A site made mostly of loops poses an awkward chemical problem for a helical binder. Exposed backbone groups need hydrogen-bond partners, while the prolines and greasy side chains beside them need nonpolar cover, and a fairly rigid helix has to supply both at the right spacing. Here the site belongs to a DUF2478 domain-containing protein from Methylobacterium, and the binder is a 75-residue, three-helix miniprotein. Every structure and every effect on binding described here comes from a model's prediction of the interface, with nothing measured.

The target sequence, which may be one domain of the protein: MRVPASRHPCEKAPVTENHSRMGESVHDGAGAAPAGEGAPPILALQGASNAVIQEALRAFADRRRAEGVRVAGAVEEFVAGSAETCLRDLATGRRYRIHQDLGPGSLACRLQGAEIAEACEALRLQIIAGCDLAVLSKFGKLEAARAGLVAAFGAAVETGTPVLTAVSPLFTPQWRAFSGNLSRFAGPEPTALDDWWRALAPAKARPGHRRAG

The starting binder: MTPENILGELKDLVDEFADLARDGDPERRDAYRQLRRLLREARRKLRAKGASLDDMRPYVRRAIREMRRAFAASA

Predicted structure:
């Protein structure tokens, strides 16, 4: 099978483009007000370690499910005392190993890419089948290179599904190019996330509320 | 957000750069050393005083600028 990424899929993601622009992304990572009415359909978290952000994503998803919201998506799980990370499907509980510190170019690195691609396809299908909310773990190196979870992000936008996610500050310019005016940055405080959810436009036309099963 | 959260974000960025810079390029290795010094400086700032968000955010901006320079200079 030909690998669509570069010679080392884990290494050659675009890191920087247009150096004059990327310095501004951190300044906009918190508190930027969206233009227009209500909240934008995408909230993107920055301003803390990934561990803190992934827990905020998980807790938000749990609160929404307790309210009867149909949540699709995945969050990262960290093993205490380990560099290993799994991506956990919020609907099925399935875990995909997505990071193991074995060095670039290893077989484990290539298997991690396949795991993420498999996870992304499962999430994409769940979103297309219908949900009220997508919680997508991160837009980072792989997504900036148009891989990783990008197809799941695309499905959510095409179906009008609200998205809660995180964006690595290093790839903020790629995120802005990808998401346009659909997103706002916020910190991971639960009140900021809950305020966003409450401020979303009424859902009468959103696919998840139509029970598009 | 808190100043402690910004330090965590900075640490993750420095770790991310280490992964991206594993190609052995001398300029990226030197940039990595500078980023680790920056992280130490940020840790000291947080511990020595009740640093504000305004005190800590510049460290993240400086880190990203250094990362971009290191890759642009070598590309």
């Amino acid at each position: 099978m030909r690998v669509p990424a570069s010679r080392h899929p884990c290494e050659k993601a675009p890191v920087t483009e247009n150096h004059s622009r990327m310095g501004e992304s951190v300044h906009d990572g918190a508190g930027a007000a969206p233009a227009g009415e209500g909240a934008p359909p995408i909230l993107a978290l920055q301003g803390a370690s990934n561990a803190v952000i992934q827990e905020a994503l998980r807790a938000f998803a749990d609160r929404r499910r307790a309210e009867g919201v149909r949540v699709a998506g995945a969050v990262e799980e960290f093993v205490a005392g380990s560099a290993e990370t799994c991506l956990r499907d919020l609907a099925t509980g399935r875990r995909y190993r997505i990071h193991q510190d074995l060095g670039p170019g290893s077989l484990a690195c290539r298997l991690q890419g396949a795991e993420i691609a498999e996870a992304c396809e499962a999430l994409r299908l769940q979103i297309i089948a219908g949900c009220d909310l997508a919680v997508l773990s991160k837009f980072g190196k792989l997504e900036a290179a148009r891989a990783g979870l990008v197809a799941a992000f695309g499905a959510a936008v095409e179906t009008g599904t609200p998205v809660l996610t995180a964006v690595s500050p290093l790839f903020t310019p790629q995120w802005r190019a990808f998401s346009g005016n659909l997103s706002r940055f916020a910190g991971p405080e639960p009140t900021a996330l809950d305020d966003w959810w409450r401020a979303l436009a009424p859902a009468k036309a959103r696919p998840g509320h139509r029970r598009a099963g | 957000m808190t100043p402690e959260n910004i330090l965590g974000e900075l640490k993750d960025l420095v770790d991310e750069f280490a992964d991206l810079a594993r190609d052995g390029d001398p300029e990226r290795r030197d940039a990595y050393r500078q980023l680790r010094r920056l992280l130490r400086e940020a840790r000291r700032k947080l511990r020595a005083k009740g640093a504000s968000l305004d005190d800590m955010r510049p460290y993240v901006r400086r880190a990203i600028r250094e990362m971009r320079r290191a890759f642009a200079a070598s590309a």

Initially, the binder's N-terminus and helix 1 run along the target's G47 to N50 stretch and on toward its S168, P169 and K141, while helix 3 meets target V26, P169 and L170. Each step makes substitutions in the reference, meaning the best design so far, and is compared with it.

Step 1, G8→A with E16→D, gives a much poorer predicted binder. In helix 1, G8 only grazes target A48 and S49, while E16 hydrogen-bonds to target S168. Aspartate keeps the charge but is one carbon shorter and may not reach, and alanine adds a methyl near the target loop. The model cannot place the variant reliably, and either substitution could be responsible.

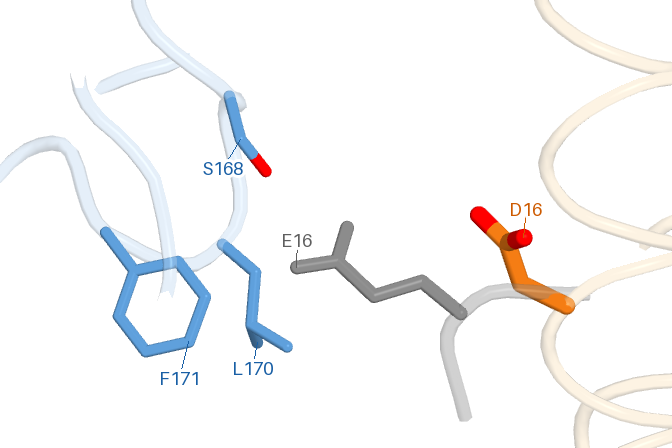
E16→D overlaid on the earlier pose near target S168, L170 and F171, with the old side chain gray, the new one orange and target residues blue. In every panel, a dashed line is a polar contact in that particular model; the text follows the consensus of the predictions, so the two can differ.

Step 2 combines I6→S, D12→Q and F71→R, and the predicted binder is far poorer, with no dependable pose. In the reference, I6 rests on target G47, D12 lies against target S49 and hydrogen-bonds to the N50 backbone, and F71 brushes target V15. Two hydrophobic residues turn polar just as a backbone partner changes length and charge, so the causes cannot be separated.

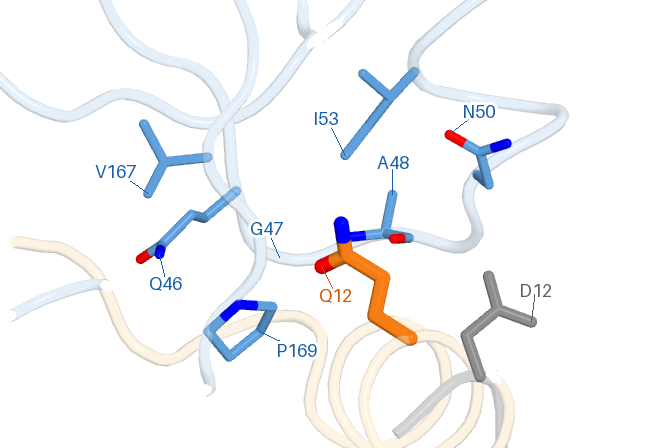
D12→Q with target Q46, G47, A48, N50 and P169 among the residues drawn.

Step 3, E27→I alone, yields a better predicted binder and becomes the reference. Neither side chain at this helix 2 position keeps a contact with the target. The pose shifts, and binder M1 gains packing against target V26. The effect is presumably indirect, since local contacts do not explain it.

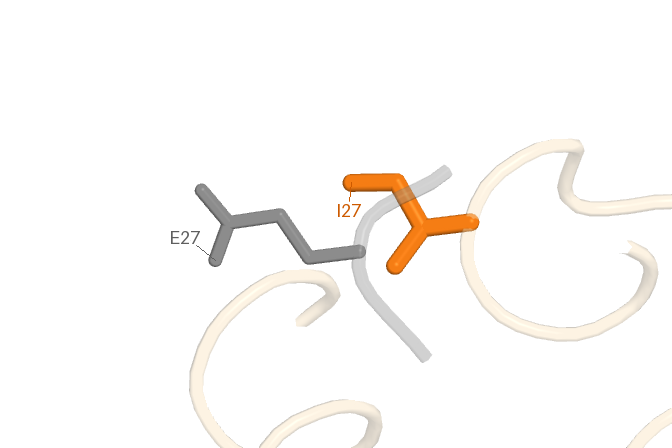
E27→I, with no target residue near enough to be drawn.

With I6→L, D23→H and R68→F, step 4 is a much poorer predicted binder, and its placement becomes uncertain. Leucine is a mild change for the residue covering target G47, and D23, in a binder loop, has no lasting target contact. R68 in helix 3 hydrogen-bonds to the target's L170 backbone and lies against its P173. A phenyl ring cannot make that bond, which makes it a plausible but unproven culprit.

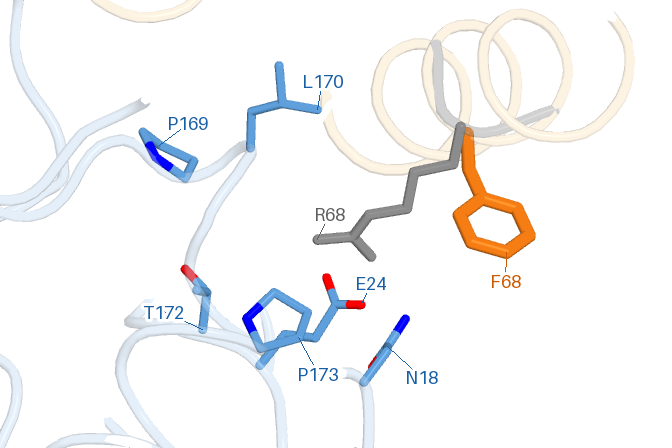
R68→F overlaid on the earlier pose, near target P169, L170, T172 and P173.

Step 5 makes L20→F, R68→F and F71→L, producing a far poorer predicted binder. The pose shifts. Binder position 20 moves from target K141 to L170 and F171, F68 touches target L170 and P173 without the hydrogen bond, and L71 only skims the L170 that F71 covered. At the far end, binder M1 trades target V26 for P188, I6 leaves target G47, and E9 loses a hydrogen bond to target H27. The new aromatic contacts appear not to make up for these losses.

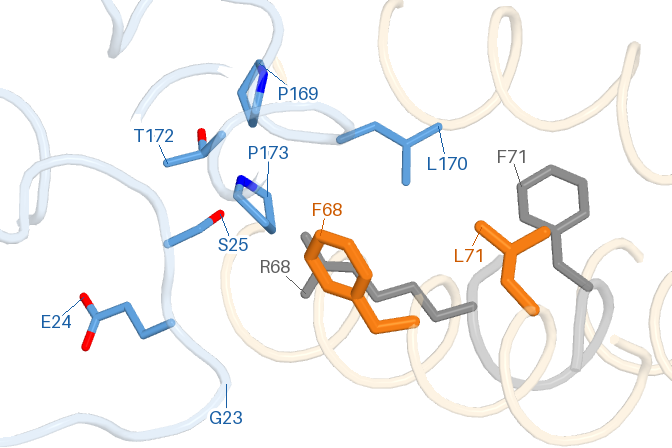
R68→F and F71→L with target E24, P169, L170 and P173 among the residues drawn.

In step 6, E16→K, L20→M and I64→Q make a much poorer predicted binder that has no trustworthy pose. Lysine reverses the charge of the side chain bonded to target S168, methionine replaces the leucine against target K141, and glutamine puts an amide where isoleucine covered target P169. Charge reversal and lost nonpolar cover are both reasonable suspects.

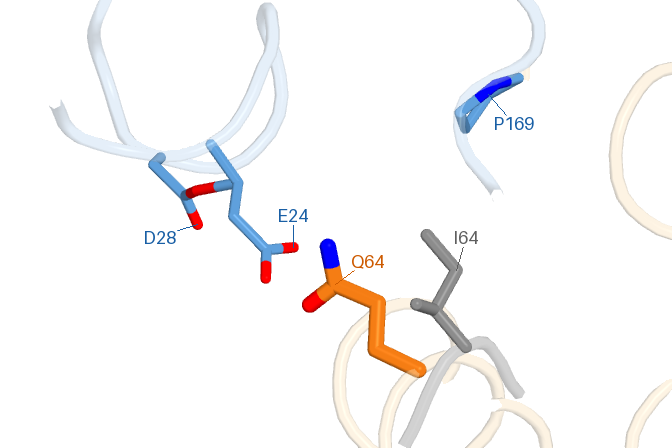
I64→Q overlaid on the earlier pose, with target E24, D28 and P169.

Step 7 brings E16→H, D23→Y and R61→Y, and again the predicted binder is far poorer and cannot be positioned with confidence. Rings replace both the glutamate bonded to target S168 and the helix 3 arginine bonded to the target's H27 backbone, while D23 has no stable contact to lose. Losing the pose is a recurring result when E16 changes, though it never changes alone.

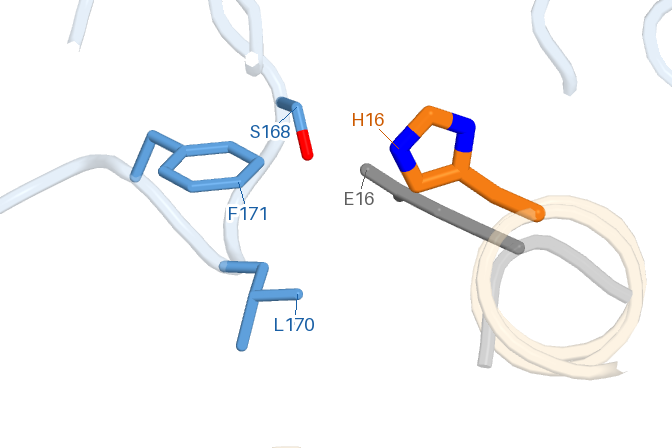
E16→H overlaid on the earlier pose, beside target S168, L170 and F171.

Step 8, with I6→L, R61→M and F71→L, is a better predicted binder, and all three substitutions carry forward. L6 still covers target G47 and L71 still covers target L170, while M61 gives up the bond to the target's H27 backbone without finding a steady replacement. These contacts do not explain the gain. They do suggest that the R61 bond is dispensable, and that the two leucines are unlikely to be the main trouble in steps 4 and 5.

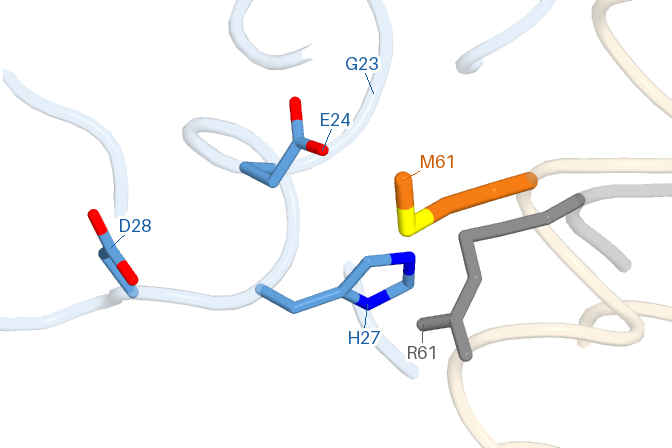
R61→M with target G23, E24, H27 and D28.

R22→K and R68→W make step 9 a much poorer predicted binder, lacking a reliable pose. R22, in helix 1, only brushes target D101 and L102, and lysine preserves its charge. R68 now bonds to the target's P169 backbone while resting on P173, and a bulky, rigid indole is probably a poor stand-in for that flexible donor.

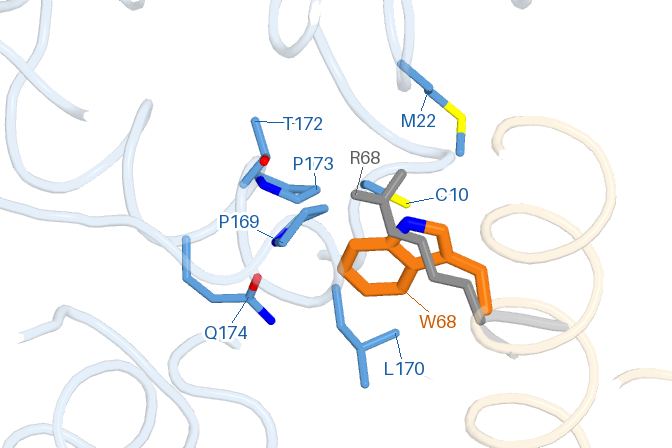
R68→W overlaid on the earlier pose, near target P169, L170, P173 and Q174.

Step 10 pairs M1→P with R68→F, for a far poorer predicted binder whose position is again unresolved. Binder M1 lies on target G47 and uses its backbone to hydrogen-bond to target E189. Proline constrains that backbone, while phenylalanine removes the donor to target P169, so both ends of the interface may be disturbed.

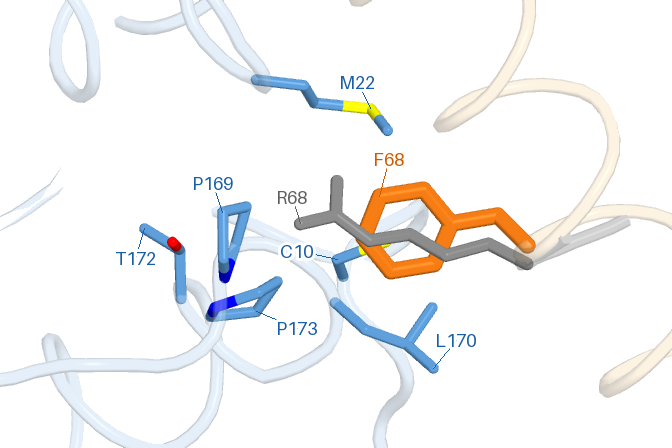
R68→F overlaid on the earlier pose, with target M22, P169, L170 and P173 among the residues drawn.

Step 11 tests L20→F by itself and gives a poorer predicted binder. Both side chains lie against target K141, so the contacts offer no clear reason. Leucine may simply fit the space at this end of helix 1 better than a broad, flat ring.

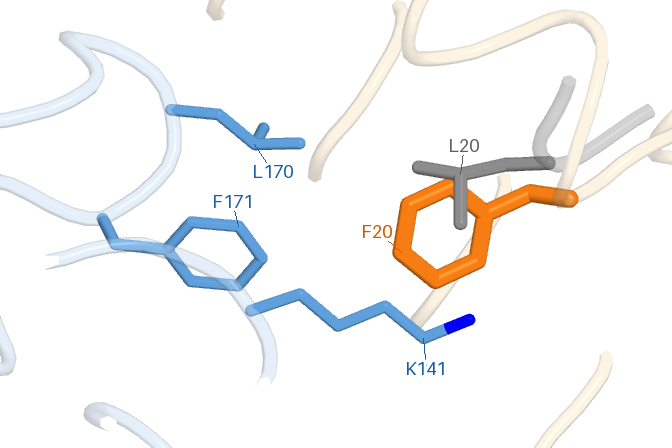
L20→F with target K141, L170 and F171.

Step 12, N5→D together with L20→F, is also a poorer predicted binder than the reference. D5 keeps the contact with target A48 but brings a negative charge close to target E189, which should be unfavorable. F20 reaches target F171 as well as K141. Since L20→F is already a setback alone, the aspartate's own cost is unclear.

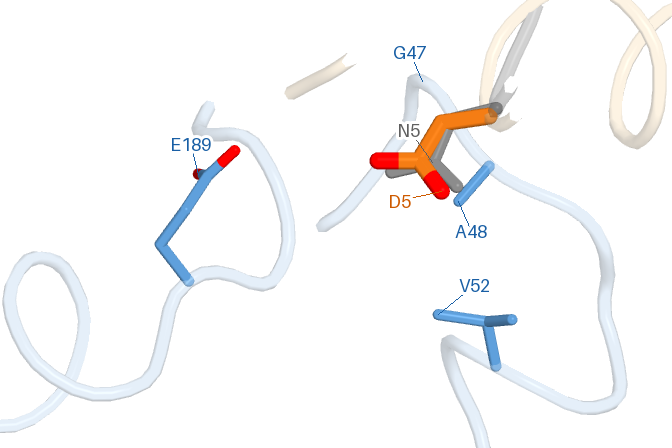
N5→D with target G47, A48, V52 and E189.

A poorer predicted binder also comes from step 13, which makes N5→D, L13→V and I64→R. D5 still touches target A48, and V13 and R64 both still touch target P169. However, the pose shifts and helix 3 loosens: V60 leaves target H27, R68 loses its bond to the target's P169 backbone, and L71 leaves target L170. A long, charged residue at 64 could be displacing the helix, although the other substitutions may contribute.

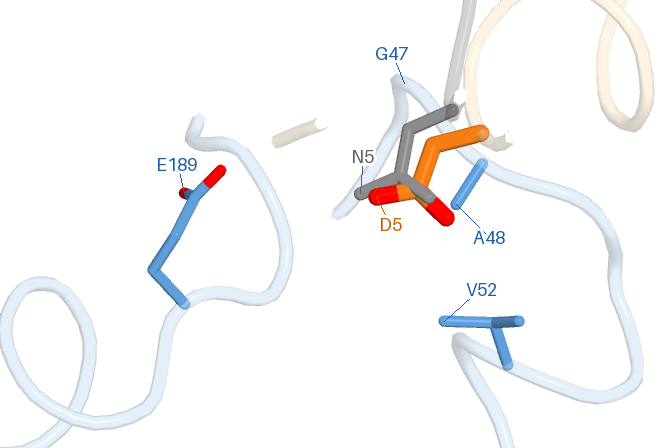
N5→D from step 13, with target G47, A48, V52 and E189.

Step 14 combines L20→F with R68→Q and is a much poorer predicted binder. F20 contacts target K141 and F171. Q68 manages a hydrogen bond to the target's L170 backbone, but the bond to P169 and the packing on P173 are gone. The drop is larger than with L20→F alone, which points to the loss of arginine. A donor alone seems insufficient here, so length or charge probably matters too.

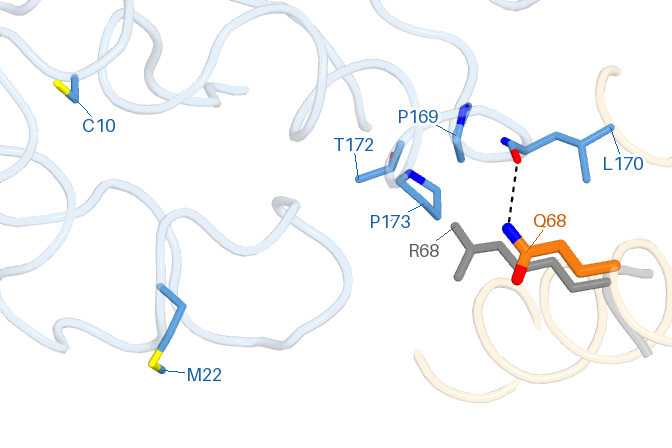
R68→Q near target P169, L170, T172 and P173.

In step 15, N5→D, R28→W and M61→R leave a far poorer predicted binder. D5 slips off target A48 and only grazes S49, position 28 in helix 2 stays clear of the target, and the restored R61 merely brushes target E24. Binder M1 and L6 both lose target G47, and E9 loses its packing on target P169. The start of helix 1 seems to lift away, with no single substitution clearly responsible.

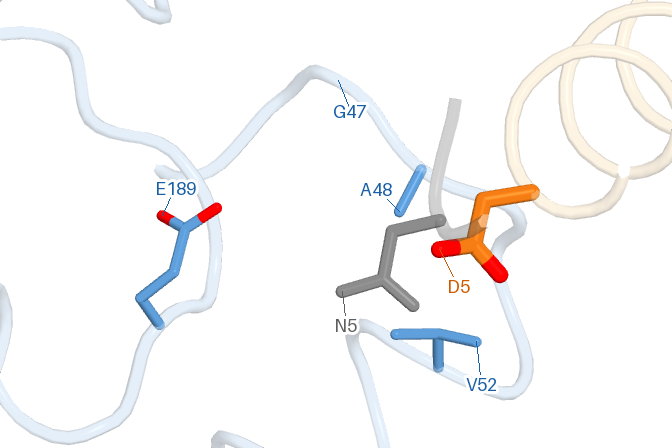
N5→D from step 15, beside target G47, A48, V52 and E189.

Step 16, E9→D with R57→Y, is a much poorer predicted binder with no credible pose. E9 bridges two target loops, bonding to the G47 backbone while lying against G47, A48 and P169, and aspartate may be too short for that job. Tyrosine simultaneously replaces a helix 3 arginine that rests on target H27 and bonds to its backbone, so the blame may be shared.

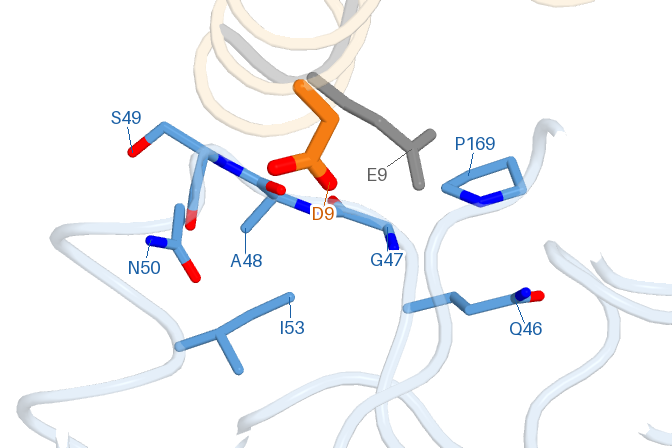
E9→D overlaid on the earlier pose, with target G47, A48, S49 and P169 among the residues drawn.

Step 17 makes I64→A and M67→G, giving a better predicted binder that takes over as the reference. A64 still touches target P169, whereas G67 hardly meets the target L170 that methionine covered. Binder F17 and R68 now pack against L170 as L71 leaves it, and binder L20 gains target F171. Trimming helix 3 may let this target loop settle more deeply between helices 1 and 3, although neither substitution is tested separately.

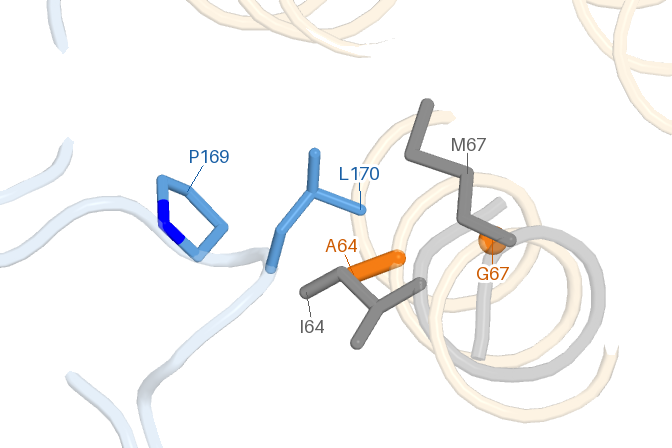
I64→A and M67→G with target P169 and L170.

Step 18, M61→S, is an essentially unchanged predicted binder, so methionine stays. In the current reference M61 rests on target H27, and serine does not. Binder L6 and E9 also lose their interactions with H27, and L20 loses target F171. That this costs so little suggests these contacts are secondary.

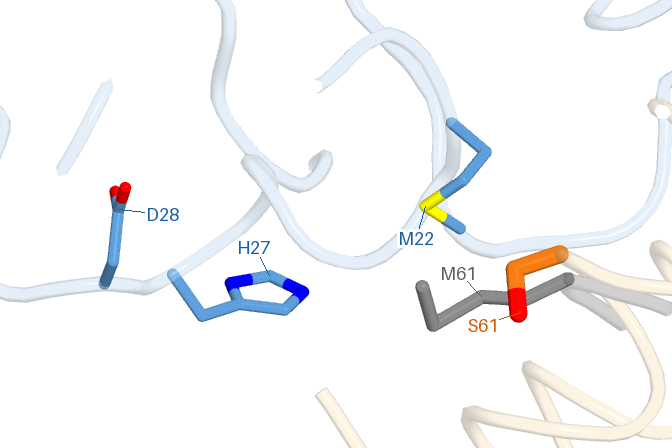
M61→S with target M22, H27 and D28.

The best design overall is the one from step 17, carrying I6→L, E27→I, R61→M, I64→A, M67→G and F71→L. It is a far better predicted binder than the start, and its interface is modelled with confidence.

Its sequence: MTPENLLGELKDLVDEFADLARDGDPIRRDAYRQLRRLLREARRKLRAKGASLDDMRPYVMRAAREGRRALAASA

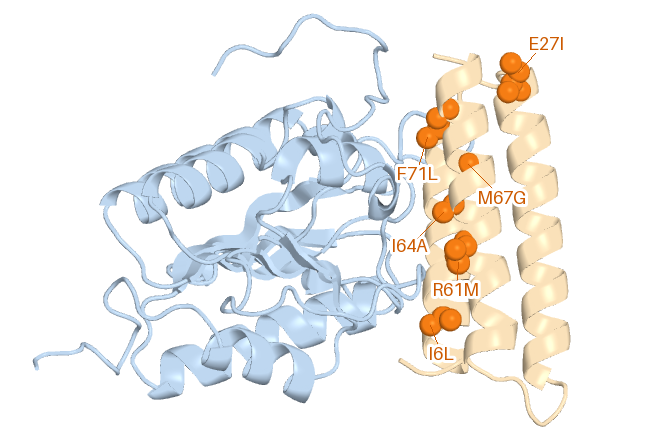
The whole final complex, with the target pale blue, the binder pale orange and side chains that differ from the start as orange spheres.

For this target, the predictions favor nonpolar cover around its P169, L170 and F171, framed by polar groups with the right reach. The binder supplies that cover with L13, F17, L20 and L71, and does best with small residues at 64 and 67, taken as a pair. Leucine is preferred to phenylalanine at 20. Arginine is favored at 68, where it can bond to the loop's backbone while lying against target P173.

Along helix 1, the predictions favor keeping full-length glutamates at 9 and 16, facing the target's G47 backbone and S168, and D12 against its N50 backbone, though that evidence comes from combined substitutions. Binder M1 and L6 cover target G47, with neutral N5 on target A48. Binder R57, V60 and M61 meet target H27, but position 61 also accepts serine, and isoleucine is favored at 27 despite lying outside the interface.

The changes to be wary of are rings or glutamine at 68, shortened or replaced glutamates at 9 and 16, long polar side chains at 64, and possibly an acid at 5 near target E189.